# Side-chain substitutions in a minibinder against an ACT domain protein

The target was an ACT domain-containing protein from Alphaproteobacteria.

Target sequence: MTWPANDSGATRNWLFLVEMEDGADALLRALGPFPAQGARVARMAMEVSGDIARLEVEANGLDEERAAYLRTRLQQLASVRSVAAGWR

Starting minibinder sequence: PSEKDLEVFEKALLFFLKVGKRMKPKFVLLEHIDEPAEAEGLDDELQKDFEELVKAIDENSKIYKSVRIILE

In silico complex, binder last:
């Protein structure tokens, strides 16, 4: 089975994996911009170890351009150590 | 999304972070669902906050229907 060939990514279920500092302000700055880019955030999960938060954010409503913008913006935050983004 | 959808998301995010800070769980998960709202293990204050979030979603959002929170 193959995915639809002409899907622009807007119907995809995007997954962002973020490792960052555990702080309320930092987390708000990281996650707050998602809806402004058209993301419908379906799920947020967080696991904290020491001073590091590992976030998993599942969102739809994003095409590839918007998802790439969000990934880049996250990577630019001083509090963010790493970010990976993909669809499934 | 509408301005109200953005406000609802911010309220959900603040609640999610408050649970993490107050309960210090190993893992916290907040997800939007189409079923009735579900939460277990919250203290009285957080339970009240959760109920207010559920009401805000129901009253103000066209893209979110309900919510579940899971702690480990």

Every structure and binding effect described here was computed rather than measured.

## P1W/F27W

We began with P1W/F27W, which put tryptophans in the binder's opening loop and first strand. This mutant was far less likely to bind, by the model, than the starting design, our initial baseline. P1 had rested against target G38, whereas W1 lay against target P35, R40 and V41 and hydrogen-bonded to the A39 backbone. On the strand, F27 had touched target A45, but W27 only grazed M46. Extra contacts at one position did not make the pair an improvement.

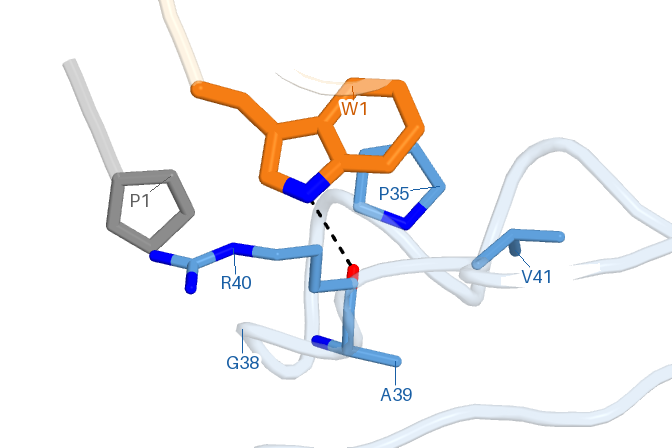
P1W near target P35, G38, A39, R40 and V41, with the old side chain in gray, the new one in orange and target residues in blue. In every panel, a dashed line is a polar contact in that particular model; the discussion ignores those that don't recur across predictions.

## L13V/E31D

Next, L13V/E31D shortened one side chain on the binder's first helix and another on its strand. It underperformed the baseline in silico by a wide margin. L13 had reached target L28, L31 and M44, of which V13 kept only L31. D31 stayed against target R43 and added a salt bridge to it, while binder F16 lost target A45 and M46. Thinner hydrophobic packing may have outweighed the electrostatic gain, although the pair did not reveal which substitution was responsible.

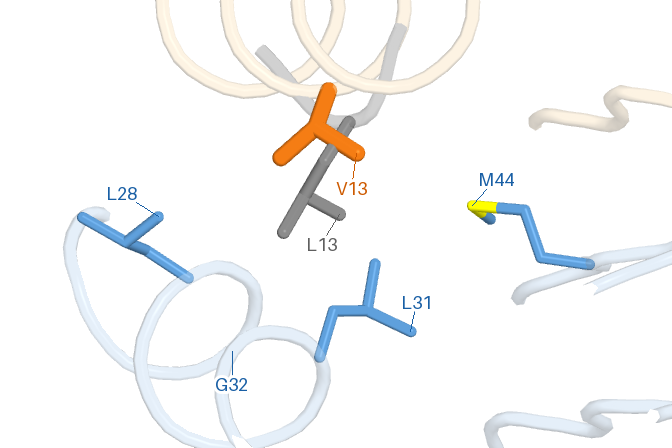
L13V beside target L28, L31, G32 and M44.

## L13F/L29W

L13F/L29W replaced a helix leucine and a strand leucine with aromatic residues, and was predicted to destabilize the complex severely. Binder L13 had nestled among target L28, L31 and M44, and binder L29 had lain over target R43 and A45. The mutant could not be placed reliably on the target, so crowding by the larger rings was only a plausible guess.

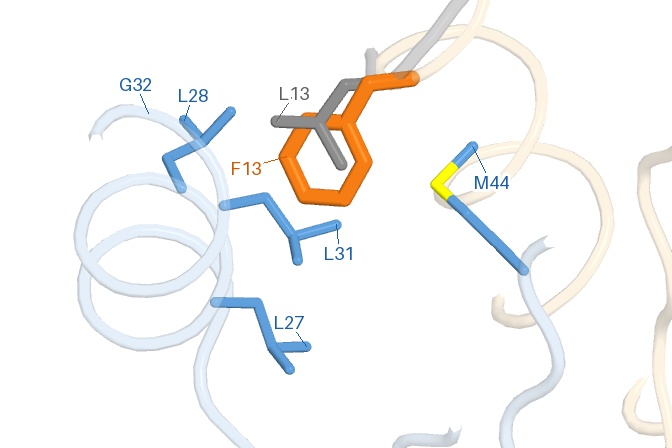
L13F with target L27, L28, L31, G32 and M44.

## F9V

The single helix substitution F9V was predicted to be very harmful. The F9 ring had spanned target P35, V41 and M44, linking the target's helix and strand surfaces. Valine touched target L31 and M44, and the binder shifted, with its L13 and L17 both leaving target L28. A short, branched side chain probably could not fill the space that the ring had occupied.

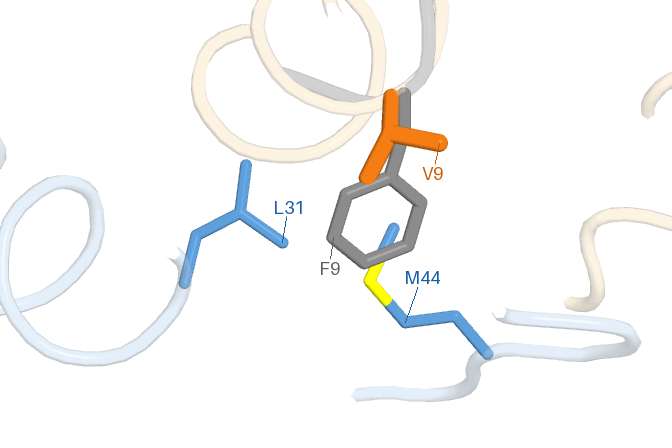
F9V near target L31 and M44, with the old binder laid onto the new pose.

## L13V/L29T

L13V/L29T paired valine on the helix with threonine on the strand. This mutant outperformed the starting design in silico and became the baseline. V13 retained target L28, L31 and M44, and T29 retained target R43 and A45. Around them, binder F9 traded target M44 for L31, F16 gained target L55, and L17 gained target M46, while binder F27 and H32 gave up some packing.

Threonine generally suits a strand, and the smaller side chains may have let the surfaces settle together. Neither substitution was tested alone, however, and L13V had fared very differently alongside E31D, so the credit belonged to the pair.

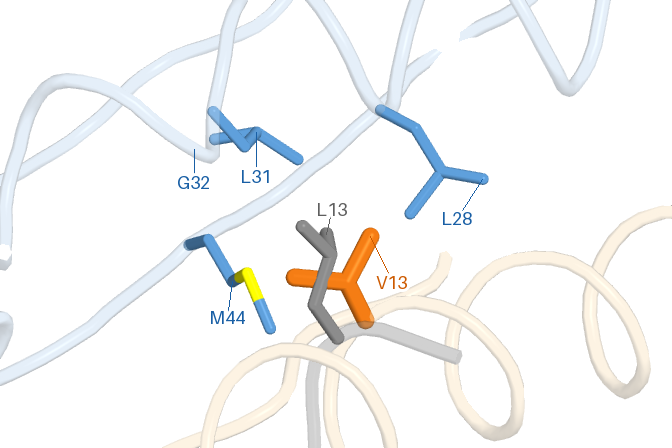
L13V among target L28, L31, G32 and M44.

## V28F/L30F

On that baseline, V28F/L30F introduced two phenylalanines into the binder's strand. The model rated it much less likely to bind. Like the residues they replaced, F28 and F30 made backbone hydrogen bonds and packing contacts with target M46 and M44, respectively. Binder H32 lost a hydrogen bond to the target V41 backbone but regained packing against A42. These modest changes did not explain so large a drop.

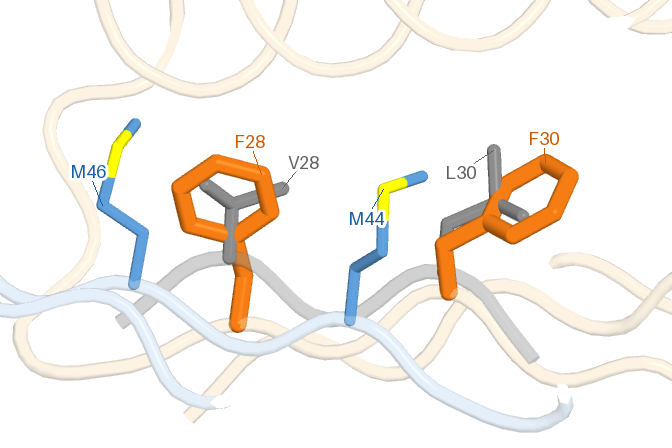
V28F/L30F opposite target M44 and M46.

## F9P

F9P placed a proline in the binder's helix and was predicted to destabilize the complex greatly. In the baseline, F9 had contacted target L31, P35 and V41; proline met V41 and M44. Further along, binder V13 lost target L28, and F16 lost target A45 and L55. As with valine, removing the ring was a likely cause, and proline's missing backbone NH may also have strained the helix.

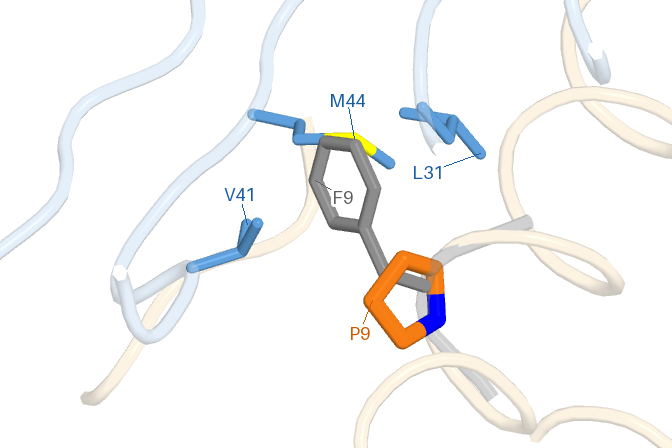
F9P near target L31, V41 and M44, with the old binder superimposed on the new pose.

## L17S

L17S brought a small polar residue to the same helix, and it underperformed the baseline in silico. Leucine had sat against target A24, L27 and M46, whereas serine only brushed A24 and D25. The binder moved, gaining a salt bridge from its K21 to target D25 but losing contacts made by its V13, L14 and F16. Position 17 seemed to need enough bulk to reach the target's nonpolar surface.

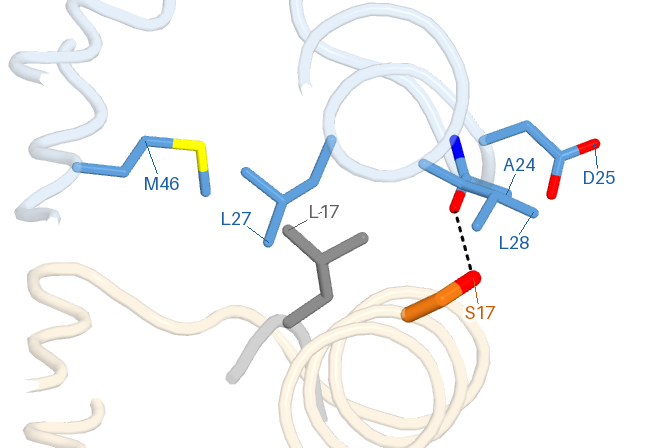
L17S with target A24, D25, L27, L28 and M46.

## L6F/L14F

L6F/L14F exchanged two helix leucines for phenylalanines and was predicted to be highly harmful. Binder L6 had leaned on target P35, and binder L14 on target L28. No dependable arrangement of the complex emerged, leaving no new contacts to interpret. One or both rigid rings may have fitted poorly against the target's helix.

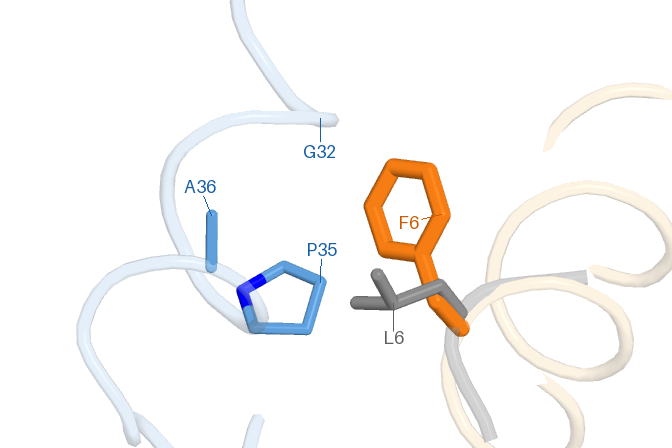
L6F near target G32, P35 and A36, with the mutant laid onto the baseline's pose.

## I63E

I63E put a negative charge in a binder loop. It was predicted to be harmless, faring about as well as the baseline, and was not carried forward. Isoleucine had rested against target R40; glutamate kept that contact and added a backbone hydrogen bond and a salt bridge with the same arginine. Charged groups must shed some water to pair, and that cost may have cancelled the benefit.

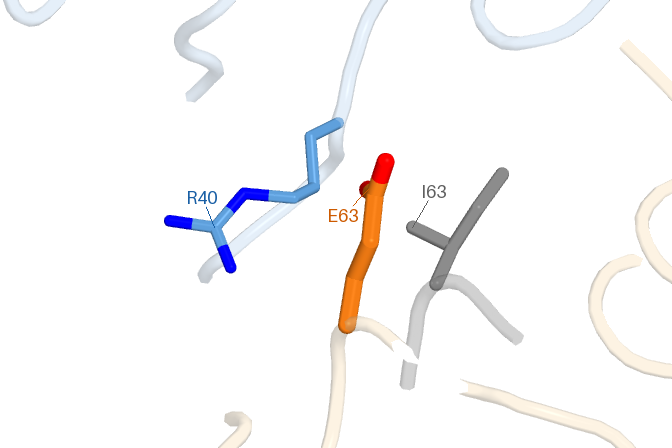
I63E beside target R40.

## K26R/L30S

Back on the binder's strand, K26R/L30S was far less likely to bind, according to the model. K26 had only skirted target M46, E47 and V48, while L30 had both packed against target M44 and hydrogen-bonded to its backbone. The mutant's position on the target was too uncertain to read. Losing the leucine's hydrophobic surface was a reasonable suspect, but its effect could not be separated from that of K26R.

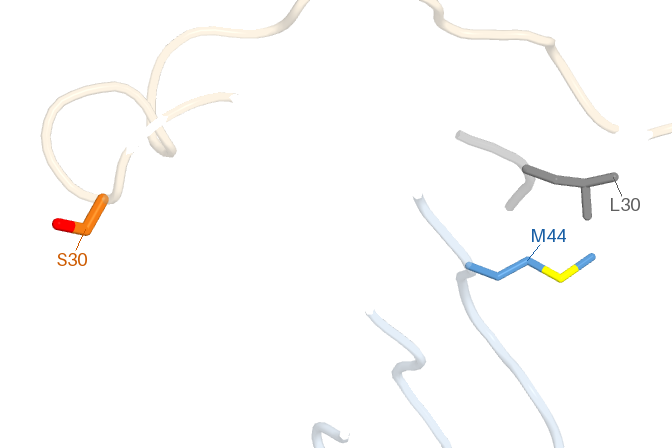
L30S near target M44, with the mutant superimposed on the baseline's pose.

## V28A

V28A trimmed a strand side chain to a methyl group, and the mutant badly underperformed in silico. Alanine preserved the backbone hydrogen bond with target M46 but lost valine's packing against it. Binder L17 also lost target M46, and F16 lost target A45 and L55, although the helix gained contacts elsewhere. Backbone pairing was apparently not enough. Together with V28F/L30F, this suggested that fit mattered more than sheer size.

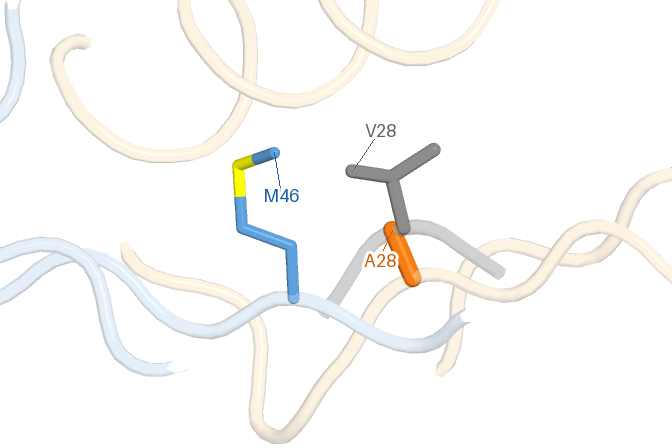
V28A opposite target M46.

## P1D

At the binder's N terminus, P1D was predicted to destabilize the complex. Proline had made only glancing contact with target P35, and aspartate found no consistent partner. So small a change in contacts left the outcome unexplained.

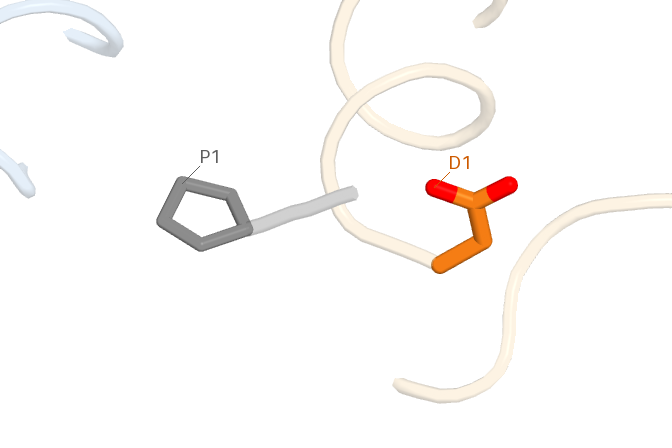
P1D with the old binder laid onto the new pose and no target residue close enough to draw.

## D34G

D34G removed a side chain from a binder loop and was predicted to be very harmful. D34 had scarcely reached target R40, and glycine made no lasting contact. Binder Y64 lost its packing against that arginine, while binder I63 gained a backbone hydrogen bond to it. Glycine may have loosened the loop, but the contacts alone did not account for the size of the effect.

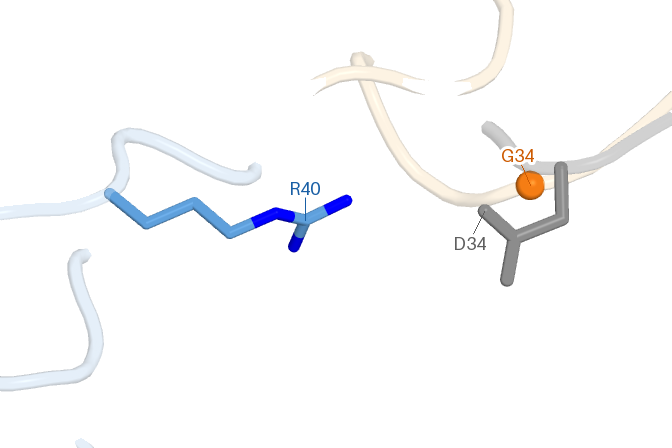
D34G near target R40.

## F9Y/K26L

F9Y/K26L added a hydroxyl to a ring on the helix and removed a charge from the strand. By the model, binding became much less likely. F9 had fitted against target L31, P35 and V41, while K26 had been at the fringe, near target M46, E47 and V48. The mutant yielded no trustworthy binding geometry. A hydroxyl might have been unwelcome in the nonpolar surroundings of position 9, though K26L could also have contributed.

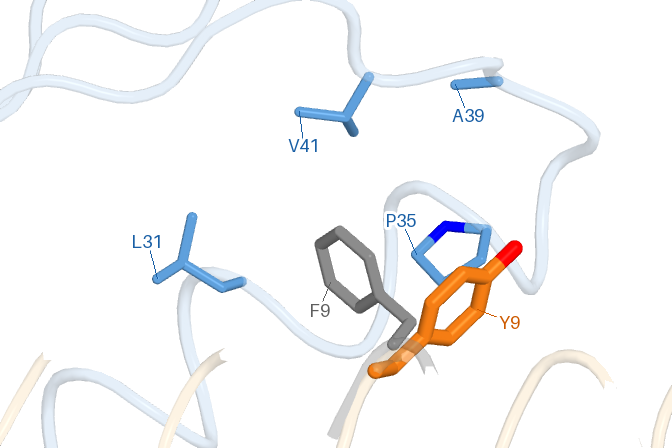
F9Y near target L31, P35, A39 and V41, with the mutant laid onto the baseline's pose.

## L17Y

L17Y put a tyrosine on the binder's helix. It was predicted to stabilize the complex and became the baseline. Tyrosine kept leucine's contacts with target A24, L27 and M46, extended to G23 and D22, and hydrogen-bonded to D22. Binder V13 and F16 both gained target L27, and binder E10 gained target L28. The ring probably covered the nonpolar patch that serine had left open, while carrying a polar tip to its edge.

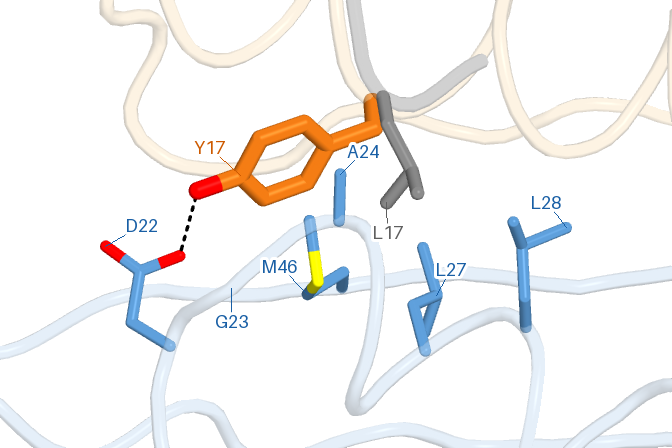
L17Y with target D22, G23, A24, L27, L28 and M46.

## L13V/L17Y/L29T and the target's preferences

The best design overall carried L13V/L17Y/L29T. It far outperformed the starting design in silico, and its interface was modelled with confidence.

Final sequence: PSEKDLEVFEKAVLFFYKVGKRMKPKFVTLEHIDEPAEAEGLDDELQKDFEELVKAIDENSKIYKSVRIILE

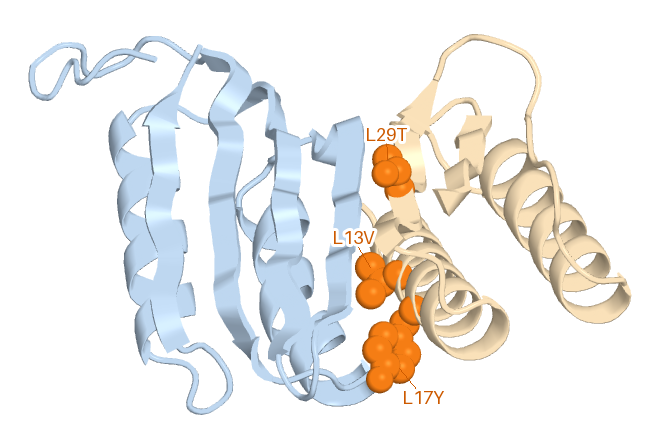
The whole final complex, with the target in pale blue, the binder in pale orange and the L13V/L17Y/L29T side chains as orange spheres.

The predictions favored a binder that met this target with a hydrophobic helix face and a paired strand. On the helix, they favored phenylalanine at position 9, against target L31, P35 and V41, and tyrosine at 17, reaching from target L27 and M46 to D22. Binder L6, V13, L14 and F16 filled out that face. On the strand, binder V28, L30 and H32 paired with the backbones of target M46, M44 and A42, with medium-sized aliphatic side chains preferred at 28 and 30. Valine at 13 and threonine at 29 were favored as a combination.

The predictions argued against shrinking binder positions 9, 17 or 28, and against P1D and D34G, despite their marginal contacts. Paired aromatic replacements at 1 and 27, 13 and 29, 28 and 30, or 6 and 14 were also disfavored, and an added salt bridge to target R40 brought no clear gain. Above all, the model favored side chains sized to the target's nonpolar surface, with the strand pairing intact.